Substitutions in a nanobody designed against an acyl carrier protein

Target, an acyl carrier protein from Myxococcota: MSIADQVMQIIAEHLEKDVEELNPDALFVQDMGADSLDLSELVIAFEQTFNIRVPPEHAAQIRSPRSAIEYIEARASGAPGKTA

Starting nanobody, with residues numbered sequentially along the chain: DVQLVESGGGLVQPGGSLRLSCAASGRTVSDYDMGWFRQAPGKAREFVVAIMPGGGTYDAVSLEGRFTISRDNAKNTVYLQINSLRPEDTAVYYCASPGSPRIGLGSDGGDAAYWGQGTLVTVSS

Folding the sequences together gives this model.
């Protein structure tokens, strides 16, 4: 299961959406109705699932499923499972 | 041991530009977040900008892109380009890095494990 697939599943579960209906370019706040608590919970779920730390400045750039995928791929791919 | 040494600070006029350097030893700058913080007299230290191992950069929104971080891996050095300098940019600027590649640097600078001694930037007419 790719990082992208895992991120989409986490978003769908936390925002109570159907993963098949998620538009990767939809904005969490403006298009999907997320509030600040929803966003904080998503970031915590990403941190726990991918074993990363996402400071507020980085979290502010995570505004859509696509931006979440891009950030997490950049952070997580440099650590586990990428070296011999 | 990890050491970070800043240089390039000095006196500049408003509207000017300045480039700060952070020479690192004991760690490869492309393997960890590297970042800049600053502390003005009488104020709390604040986050300025950071660069991720993959090259992505993140800055404090209030600074509106006047601060650009870059990295020279061959010299194991990180740079801060400061443009359109204002008197409120007067501060000691610090280079910092976390203890783990999985830790992003941001305004909660308590996640940084290593700090330079700082370089003073003074902006005055």
């Amino acid at each position: 299961m790719s990082i992208a697939d895992q991120v989409m599943q986490i978003i769908a579960e936390h925002l109570e959406k159907d993963v098949e209906e998620l538009n990767p370019d939809a904005l969490f706040v403006q298009d999907m109705g997320a509030d600040s608590l929803d966003l904080s919970e998503l970031v915590i779920a990403f941190e726990q699932t991918f074993n990363i730390r996402v400071p507020p400045e980085h979290a502010a750039q995570i505004r859509s499923p696509r931006s979440a995928i891009e950030y997490i791929e950049a952070r997580a791919s440099g650590a586990p499972g990428k070296t011999a | 041991d990890v050491q970070l040494v800043e240089s390039g600070g000095g006196l500049v006029q408003p509207g000017g530009s300045l480039r700060l350097s952070c020479a690192a030893s004991g760690r490869t700058v492309s393997d960890y977040d590297m970042g800049w913080f600053r502390q003005a007299p009488g104020k709390a230290r604040e986050f300025v900008v950071a660069i991720m191992p993959g090259g992505g950069t993140y800055d404090a929104v209030s600074l509106e892109g006047r601060f650009t971080i870059s990295r020279d891996n061959a010299k194991n050095t990180v740079y801060l380009q400061i443009n359109s300098l204002r008197p409120e940019d007067t501060a000691v600027y610090y280079c910092a890095s976390p203890g783990s590649p999985r830790i992003g640097l941001g305004s909660d600078g308590g996640d940084a494990a290593y700090w330079g001694q700082g370089t003073l930037v003074t902006v005055s007419s």

All structures and outcomes described here were computed, and none was tested by experiment.

1. S107→L, in the binder's CDR3, was predicted to weaken binding relative to the starting nanobody, which remained the reference (the best design so far). Serine had hydrogen-bonded to target E57 through both backbone and side chain. The mutant had no reliable placement, plausibly because leucine offers the carboxylate no hydroxyl.

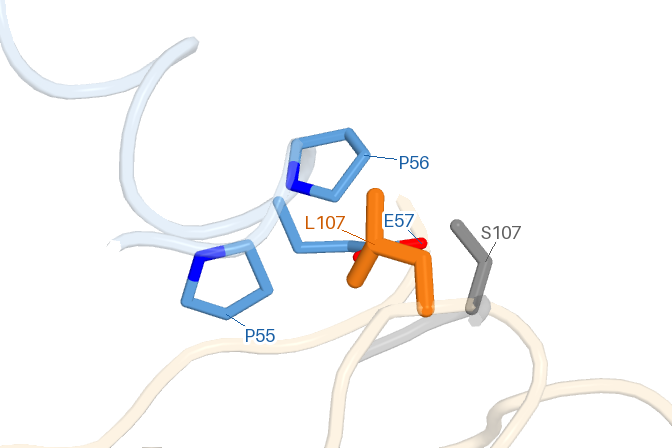
S107→L overlaid on the reference pose near target P55, P56 and E57, with the old side chain gray, the new one orange and target residues blue. Each close-up shows one of several predicted models, with close polar atoms joined by dashes; the discussion ignores those that don't recur across predictions.

2. At the neighboring binder position, G106→V was also predicted to weaken binding. Glycine had only grazed target P55 and E57, yet the valine mutant could not be docked with confidence. The loop may have needed glycine's small size or backbone freedom.

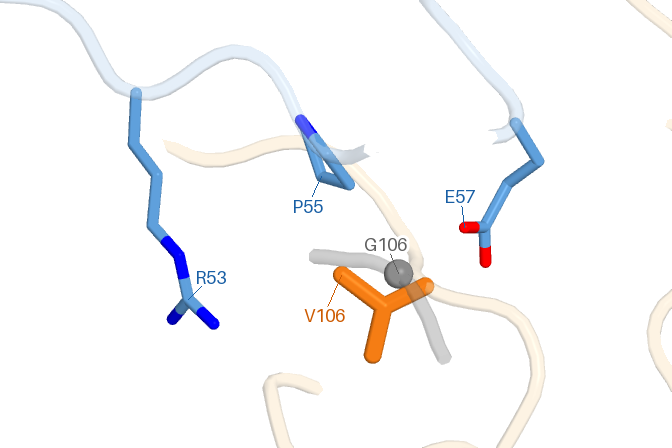
G106→V beside target R53, P55 and E57.

3. Weaker binding was predicted for R102→G in CDR3. The arginine had hydrogen-bonded to the backbone of target F50, lain against N51 and I52, and paired backbone to backbone with R53. Without this side chain, a likely anchor, the pose became uncertain.

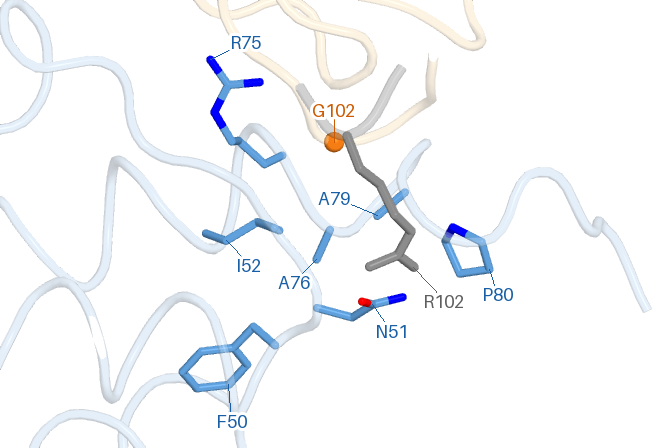
R102→G with target F50, N51, I52, R75 and A76.

4. Combining D33→Q in CDR1 with S107→R was predicted to weaken binding, and gave no dependable pose. Glutamine lacked the charge for the salt bridge to target R75, while arginine replaced the compact hydroxyl that had bonded to target E57. Either change could have been responsible.

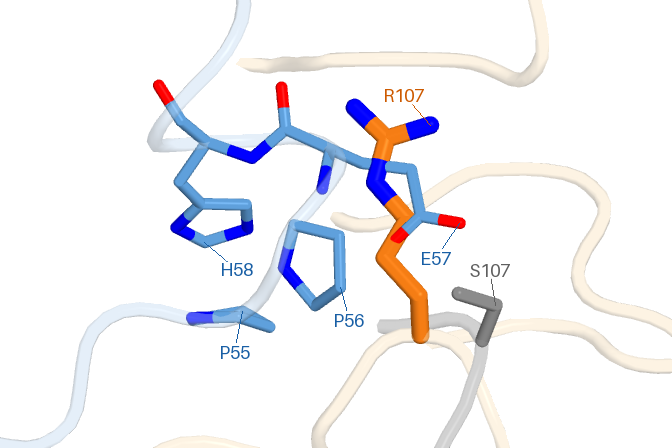
S107→R overlaid on the reference pose near target P55, P56, E57 and H58.

5. L105→H in CDR3 was predicted to weaken binding. Leucine had hydrogen-bonded to target H58 through its backbone, which histidine could in principle also do. The contacts therefore did not explain why this mutant lacked a well-defined pose.

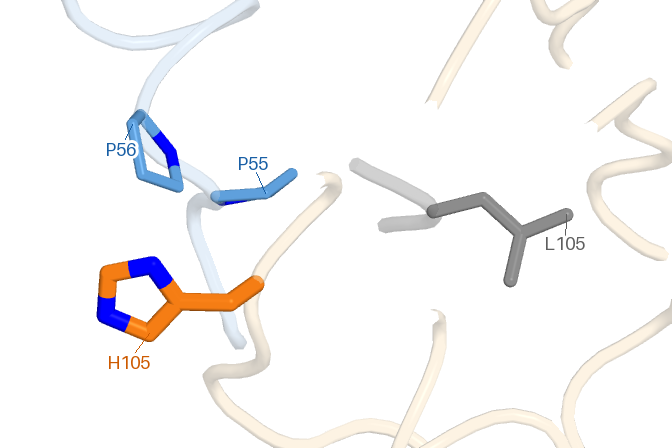
L105→H overlaid on the reference pose near target P55 and P56.

6. Y58→L in CDR2 was predicted to strengthen binding greatly, and this mutant became the reference. Tyrosine had rested on target H58 and Q61, whereas leucine lay against target E57. Binder M52 gained contact with target H58, and framework residue F47 lost contact with E57. A smaller side chain without a polar tip may have let CDR2 settle better against this helical surface.

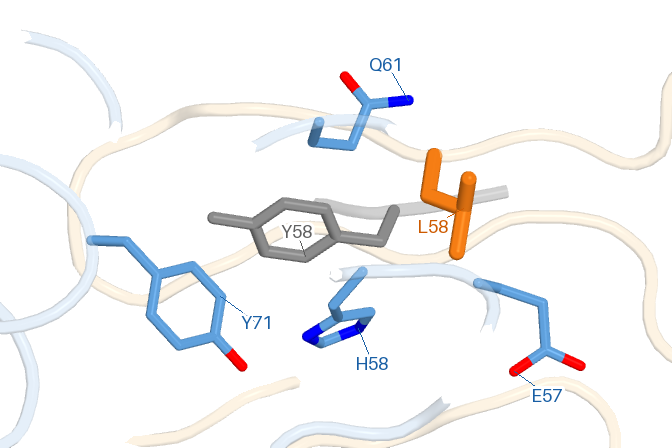
Y58→L among target E57, H58, Q61 and Y71.

7. A large weakening of binding was predicted for G106→T. Glycine had lightly brushed target P55, E57 and H58, and threonine left the complex poorly defined. Threonine and valine both branch close to the backbone, so shape seemed a likelier obstacle than polarity.

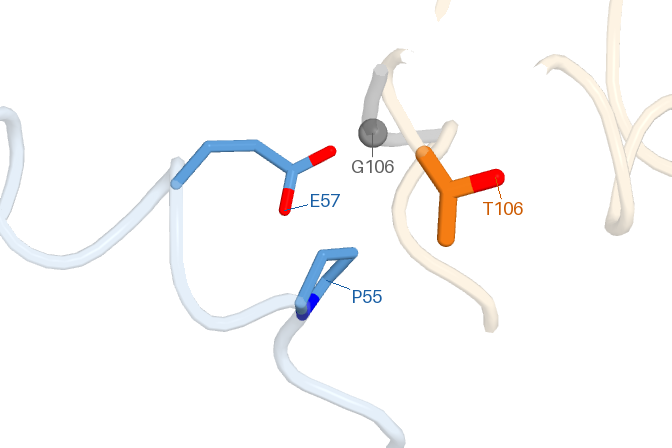
G106→T beside target P55 and E57.

8. The CDR2 pair G56→K and L58→F was predicted to strengthen binding, and both substitutions entered the reference. Lysine reached target Q61 from a position that had made no stable contact. Phenylalanine kept leucine's contact with target E57 and added H58, Q61 and Y71. Binder F47 regained E57, while binder M52 shifted from target H58 toward A74 and R75. Broader packing probably helped, although neither substitution was tested alone.

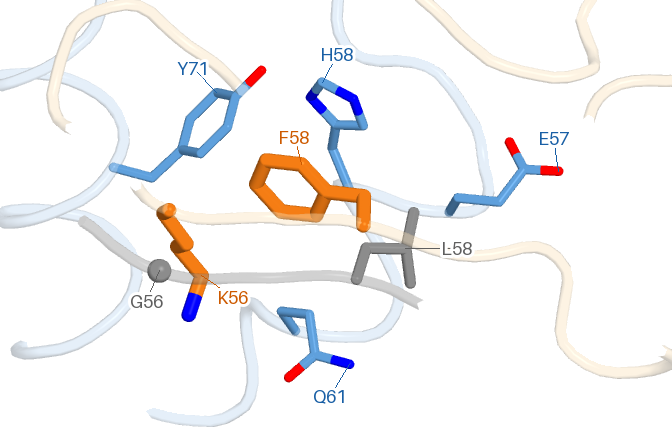
L58→F and G56→K with target E57, H58, Q61 and Y71.

9. M52→L in CDR2 was predicted to weaken binding. Methionine had spanned target Y71, A74 and R75, whereas leucine met H58 and Y71. Binder S107 gained packing against target E57, but binder F47 and F58 lost theirs, and binder D108 lost a salt bridge to target R53. The longer, unbranched methionine apparently fitted this surface more easily.

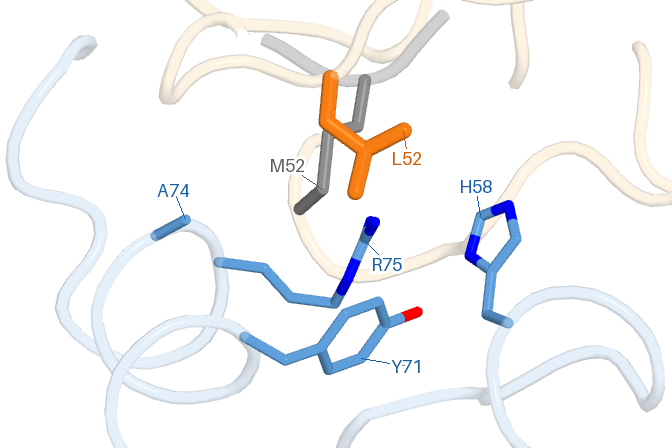
M52→L among target H58, Y71, A74 and R75.

10. M52→L together with D111→N in CDR3 was predicted to weaken binding greatly. Leucine retained target Y71 and R75 but not A74. Aspartate had only skimmed target R53 in this reference, and asparagine made no lasting contact. Since the pair fared worse than M52→L alone, the negative charge near R53 probably mattered even without close contact.

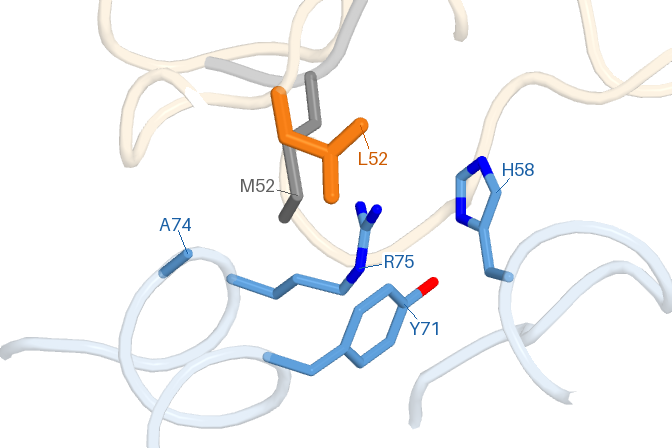
M52→L in the double mutant, with target H58, Y71, A74 and R75.

11. For R102→Q, the prediction was much weaker binding. Glutamine preserved the backbone pairing with target R53 but lost the hydrogen bond to the F50 backbone and the packing on I52. The salt bridge from binder D108 to target R53 also disappeared. A shorter, neutral side chain seemed unable to replace arginine's reach and hydrogen-bond donors.

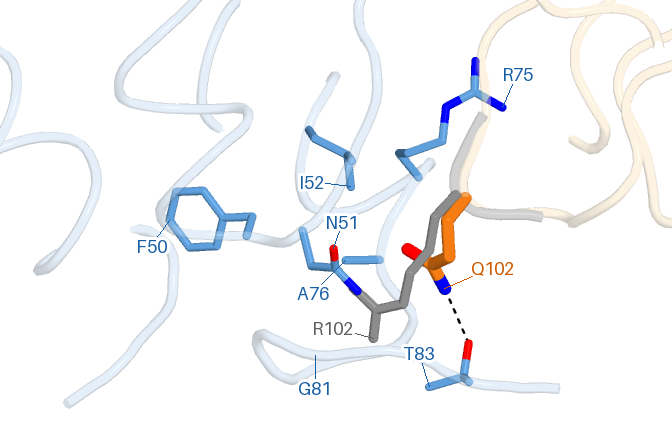
R102→Q with target F50, N51, I52, R75 and A76.

12. P53→I in CDR2 was predicted to strengthen binding and was carried into the reference. Proline had scarcely reached target R75, while isoleucine packed against both A74 and R75. Binder M52 gave up those residues for target H58, binder R102 gained a hydrogen bond to the backbone of target N51, and binder F47 lost target E57. The larger nonpolar group probably suited the alanine methyl and the arginine's aliphatic stem.

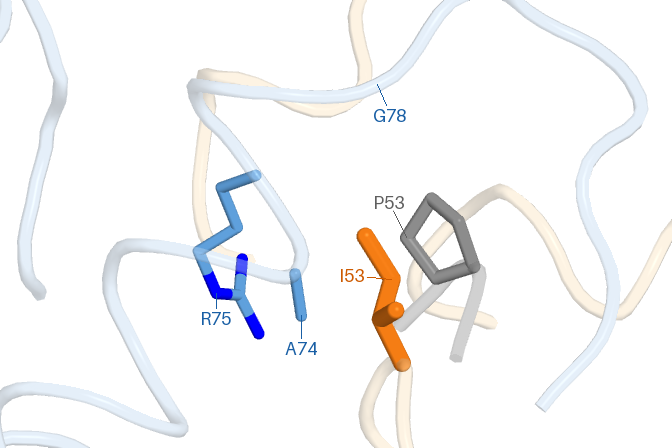
P53→I beside target A74, R75 and G78.

13. I53→T with I103→E in CDR3 was predicted to weaken binding sharply, and no trustworthy pose emerged. Threonine reduced the nonpolar surface that had covered target A74 and R75. Glutamate added charge where isoleucine had made glancing contact with target R53 and R75. Opposite charges thus did not guarantee a gain, though the effects of the substitutions could not be separated.

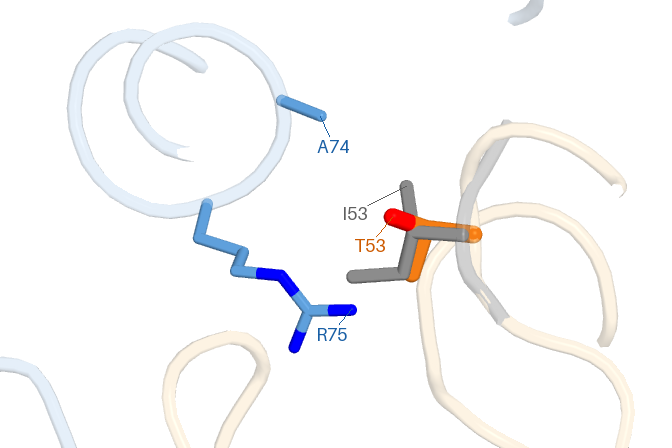
I53→T overlaid on the reference pose near target A74 and R75.

14. Much weaker binding was predicted when L105→E was paired with G106→R. The reference had a backbone hydrogen bond from binder L105 to target H58, with binder G106 just skirting target P55 and E57. The mutant could not be placed reliably. Losing glycine was a plausible cause, given the earlier mutants, but glutamate may have contributed.

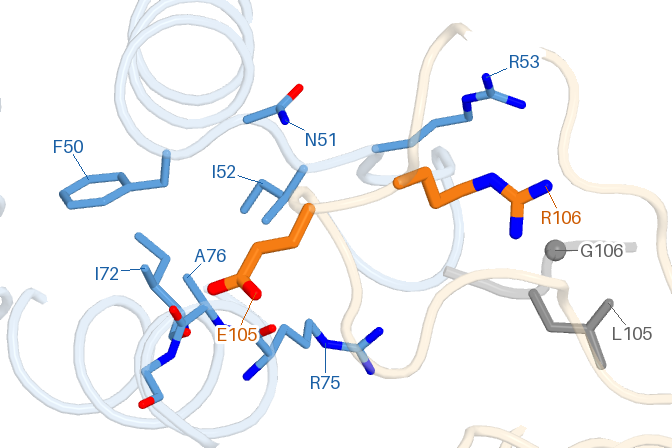
G106→R and L105→E overlaid on the reference pose near target F50, N51, I52, R53 and R75.

15. F58→Q was predicted to weaken binding markedly. The binder's ring had lain against target E57 and H58, and with glutamine the docking became uncertain. Taken with the tyrosine and leucine results, this suggested a preference for a nonpolar side chain, despite the polar target residues nearby.

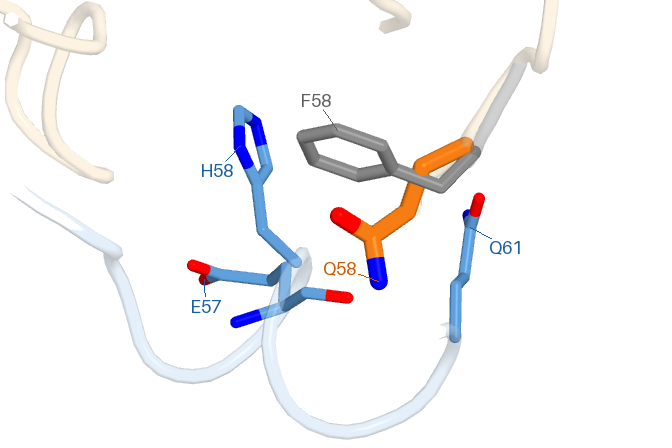
F58→Q overlaid on the reference pose near target E57, H58 and Q61.

16. With S107→E, binding was predicted to weaken greatly, and the pose was unresolved. A carboxylate replaced the serine hydroxyl that had bonded to target E57, inviting repulsion. Charge could not explain the leucine result, however, so the common problem was more likely the loss of a small hydrogen-bond donor.

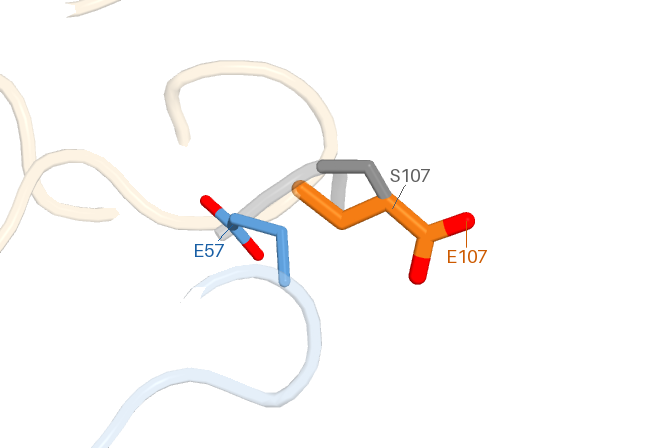
S107→E beside target E57.

17. P101→Q in CDR3 was predicted to leave binding essentially unchanged, and the reference kept proline. Both residues made only marginal contact with target R75, and glutamine also grazed target K82. This position appeared to contribute little through its side chain.

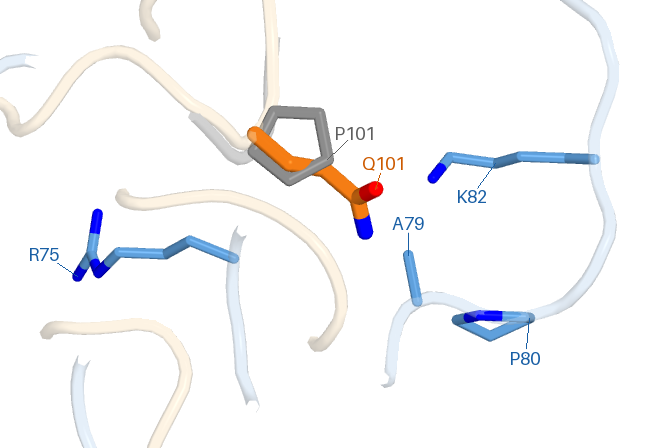
P101→Q near target R75, A79, P80 and K82.

18. The conservative pair R102→K and L105→I was predicted to weaken binding. Lysine kept the packing on target I52 and the backbone pairing with R53, but lost the packing on A76 and the hydrogen bonds to the backbones of F50, N51 and A76. Isoleucine retained the backbone bond to target H58, and binder I103 gained packing on target R53. The lost contacts pointed to arginine's guanidinium group, although lysine was not tested alone.

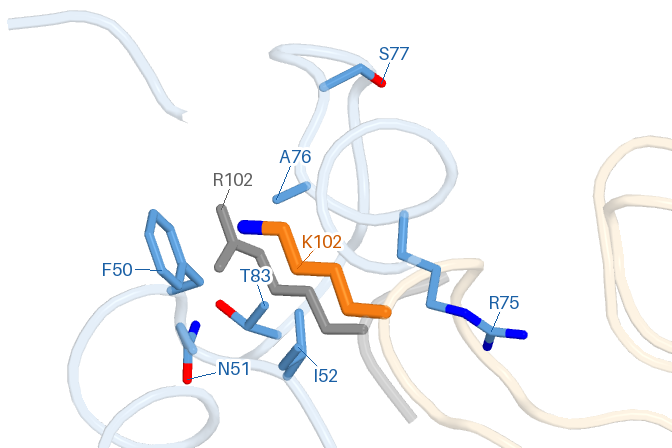
R102→K with target F50, N51, I52, R75 and A76.

The best design overall was mutant 12, which carried P53→I, G56→K and Y58→F. It had a confidently modelled interface and was predicted to bind much more strongly than the starting nanobody.

Its sequence: DVQLVESGGGLVQPGGSLRLSCAASGRTVSDYDMGWFRQAPGKAREFVVAIMIGGKTFDAVSLEGRFTISRDNAKNTVYLQINSLRPEDTAVYYCASPGSPRIGLGSDGGDAAYWGQGTLVTVSS

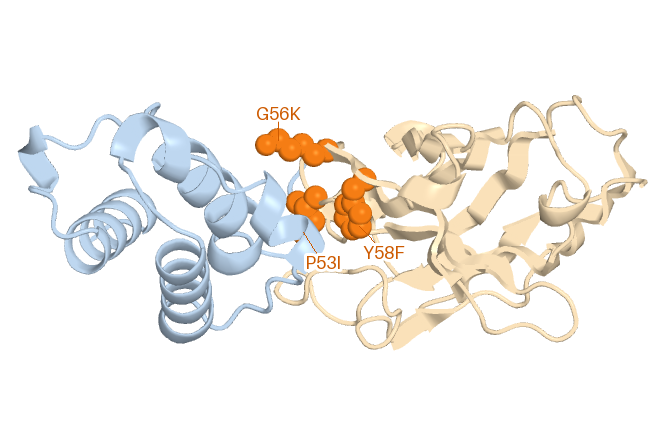
The final complex, with the target pale blue, the binder pale orange and the side chains that differ from the start shown as orange spheres.

Against this target, the predictions favored a CDR3 that kept its original hydrogen bonds. Binder R102 needed arginine's length and multiple donors to engage the backbone at target F50, N51 and A76, and both R102 and G104 paired with the backbone of target R53. Binder L105 bonded to target H58, position 106 did best as glycine, and the small hydroxyl of S107 suited target E57. Acidic binder residues D33 and D111 complemented target R75 and R53, respectively, although neither was changed in isolation.

In CDR2, the predictions favored mainly nonpolar packing: flexible methionine at binder position 52 against target H58, Q61 and Y71, isoleucine at 53 against A74 and R75, and phenylalanine or leucine at 58 near E57. Binder K56 and the backbone of T57 added contacts with target Q61. The changes they argued against were shortening or neutralizing binder R102, branching at 52, a polar side chain at 58, histidine at 105, and added bulk at 106 or 107.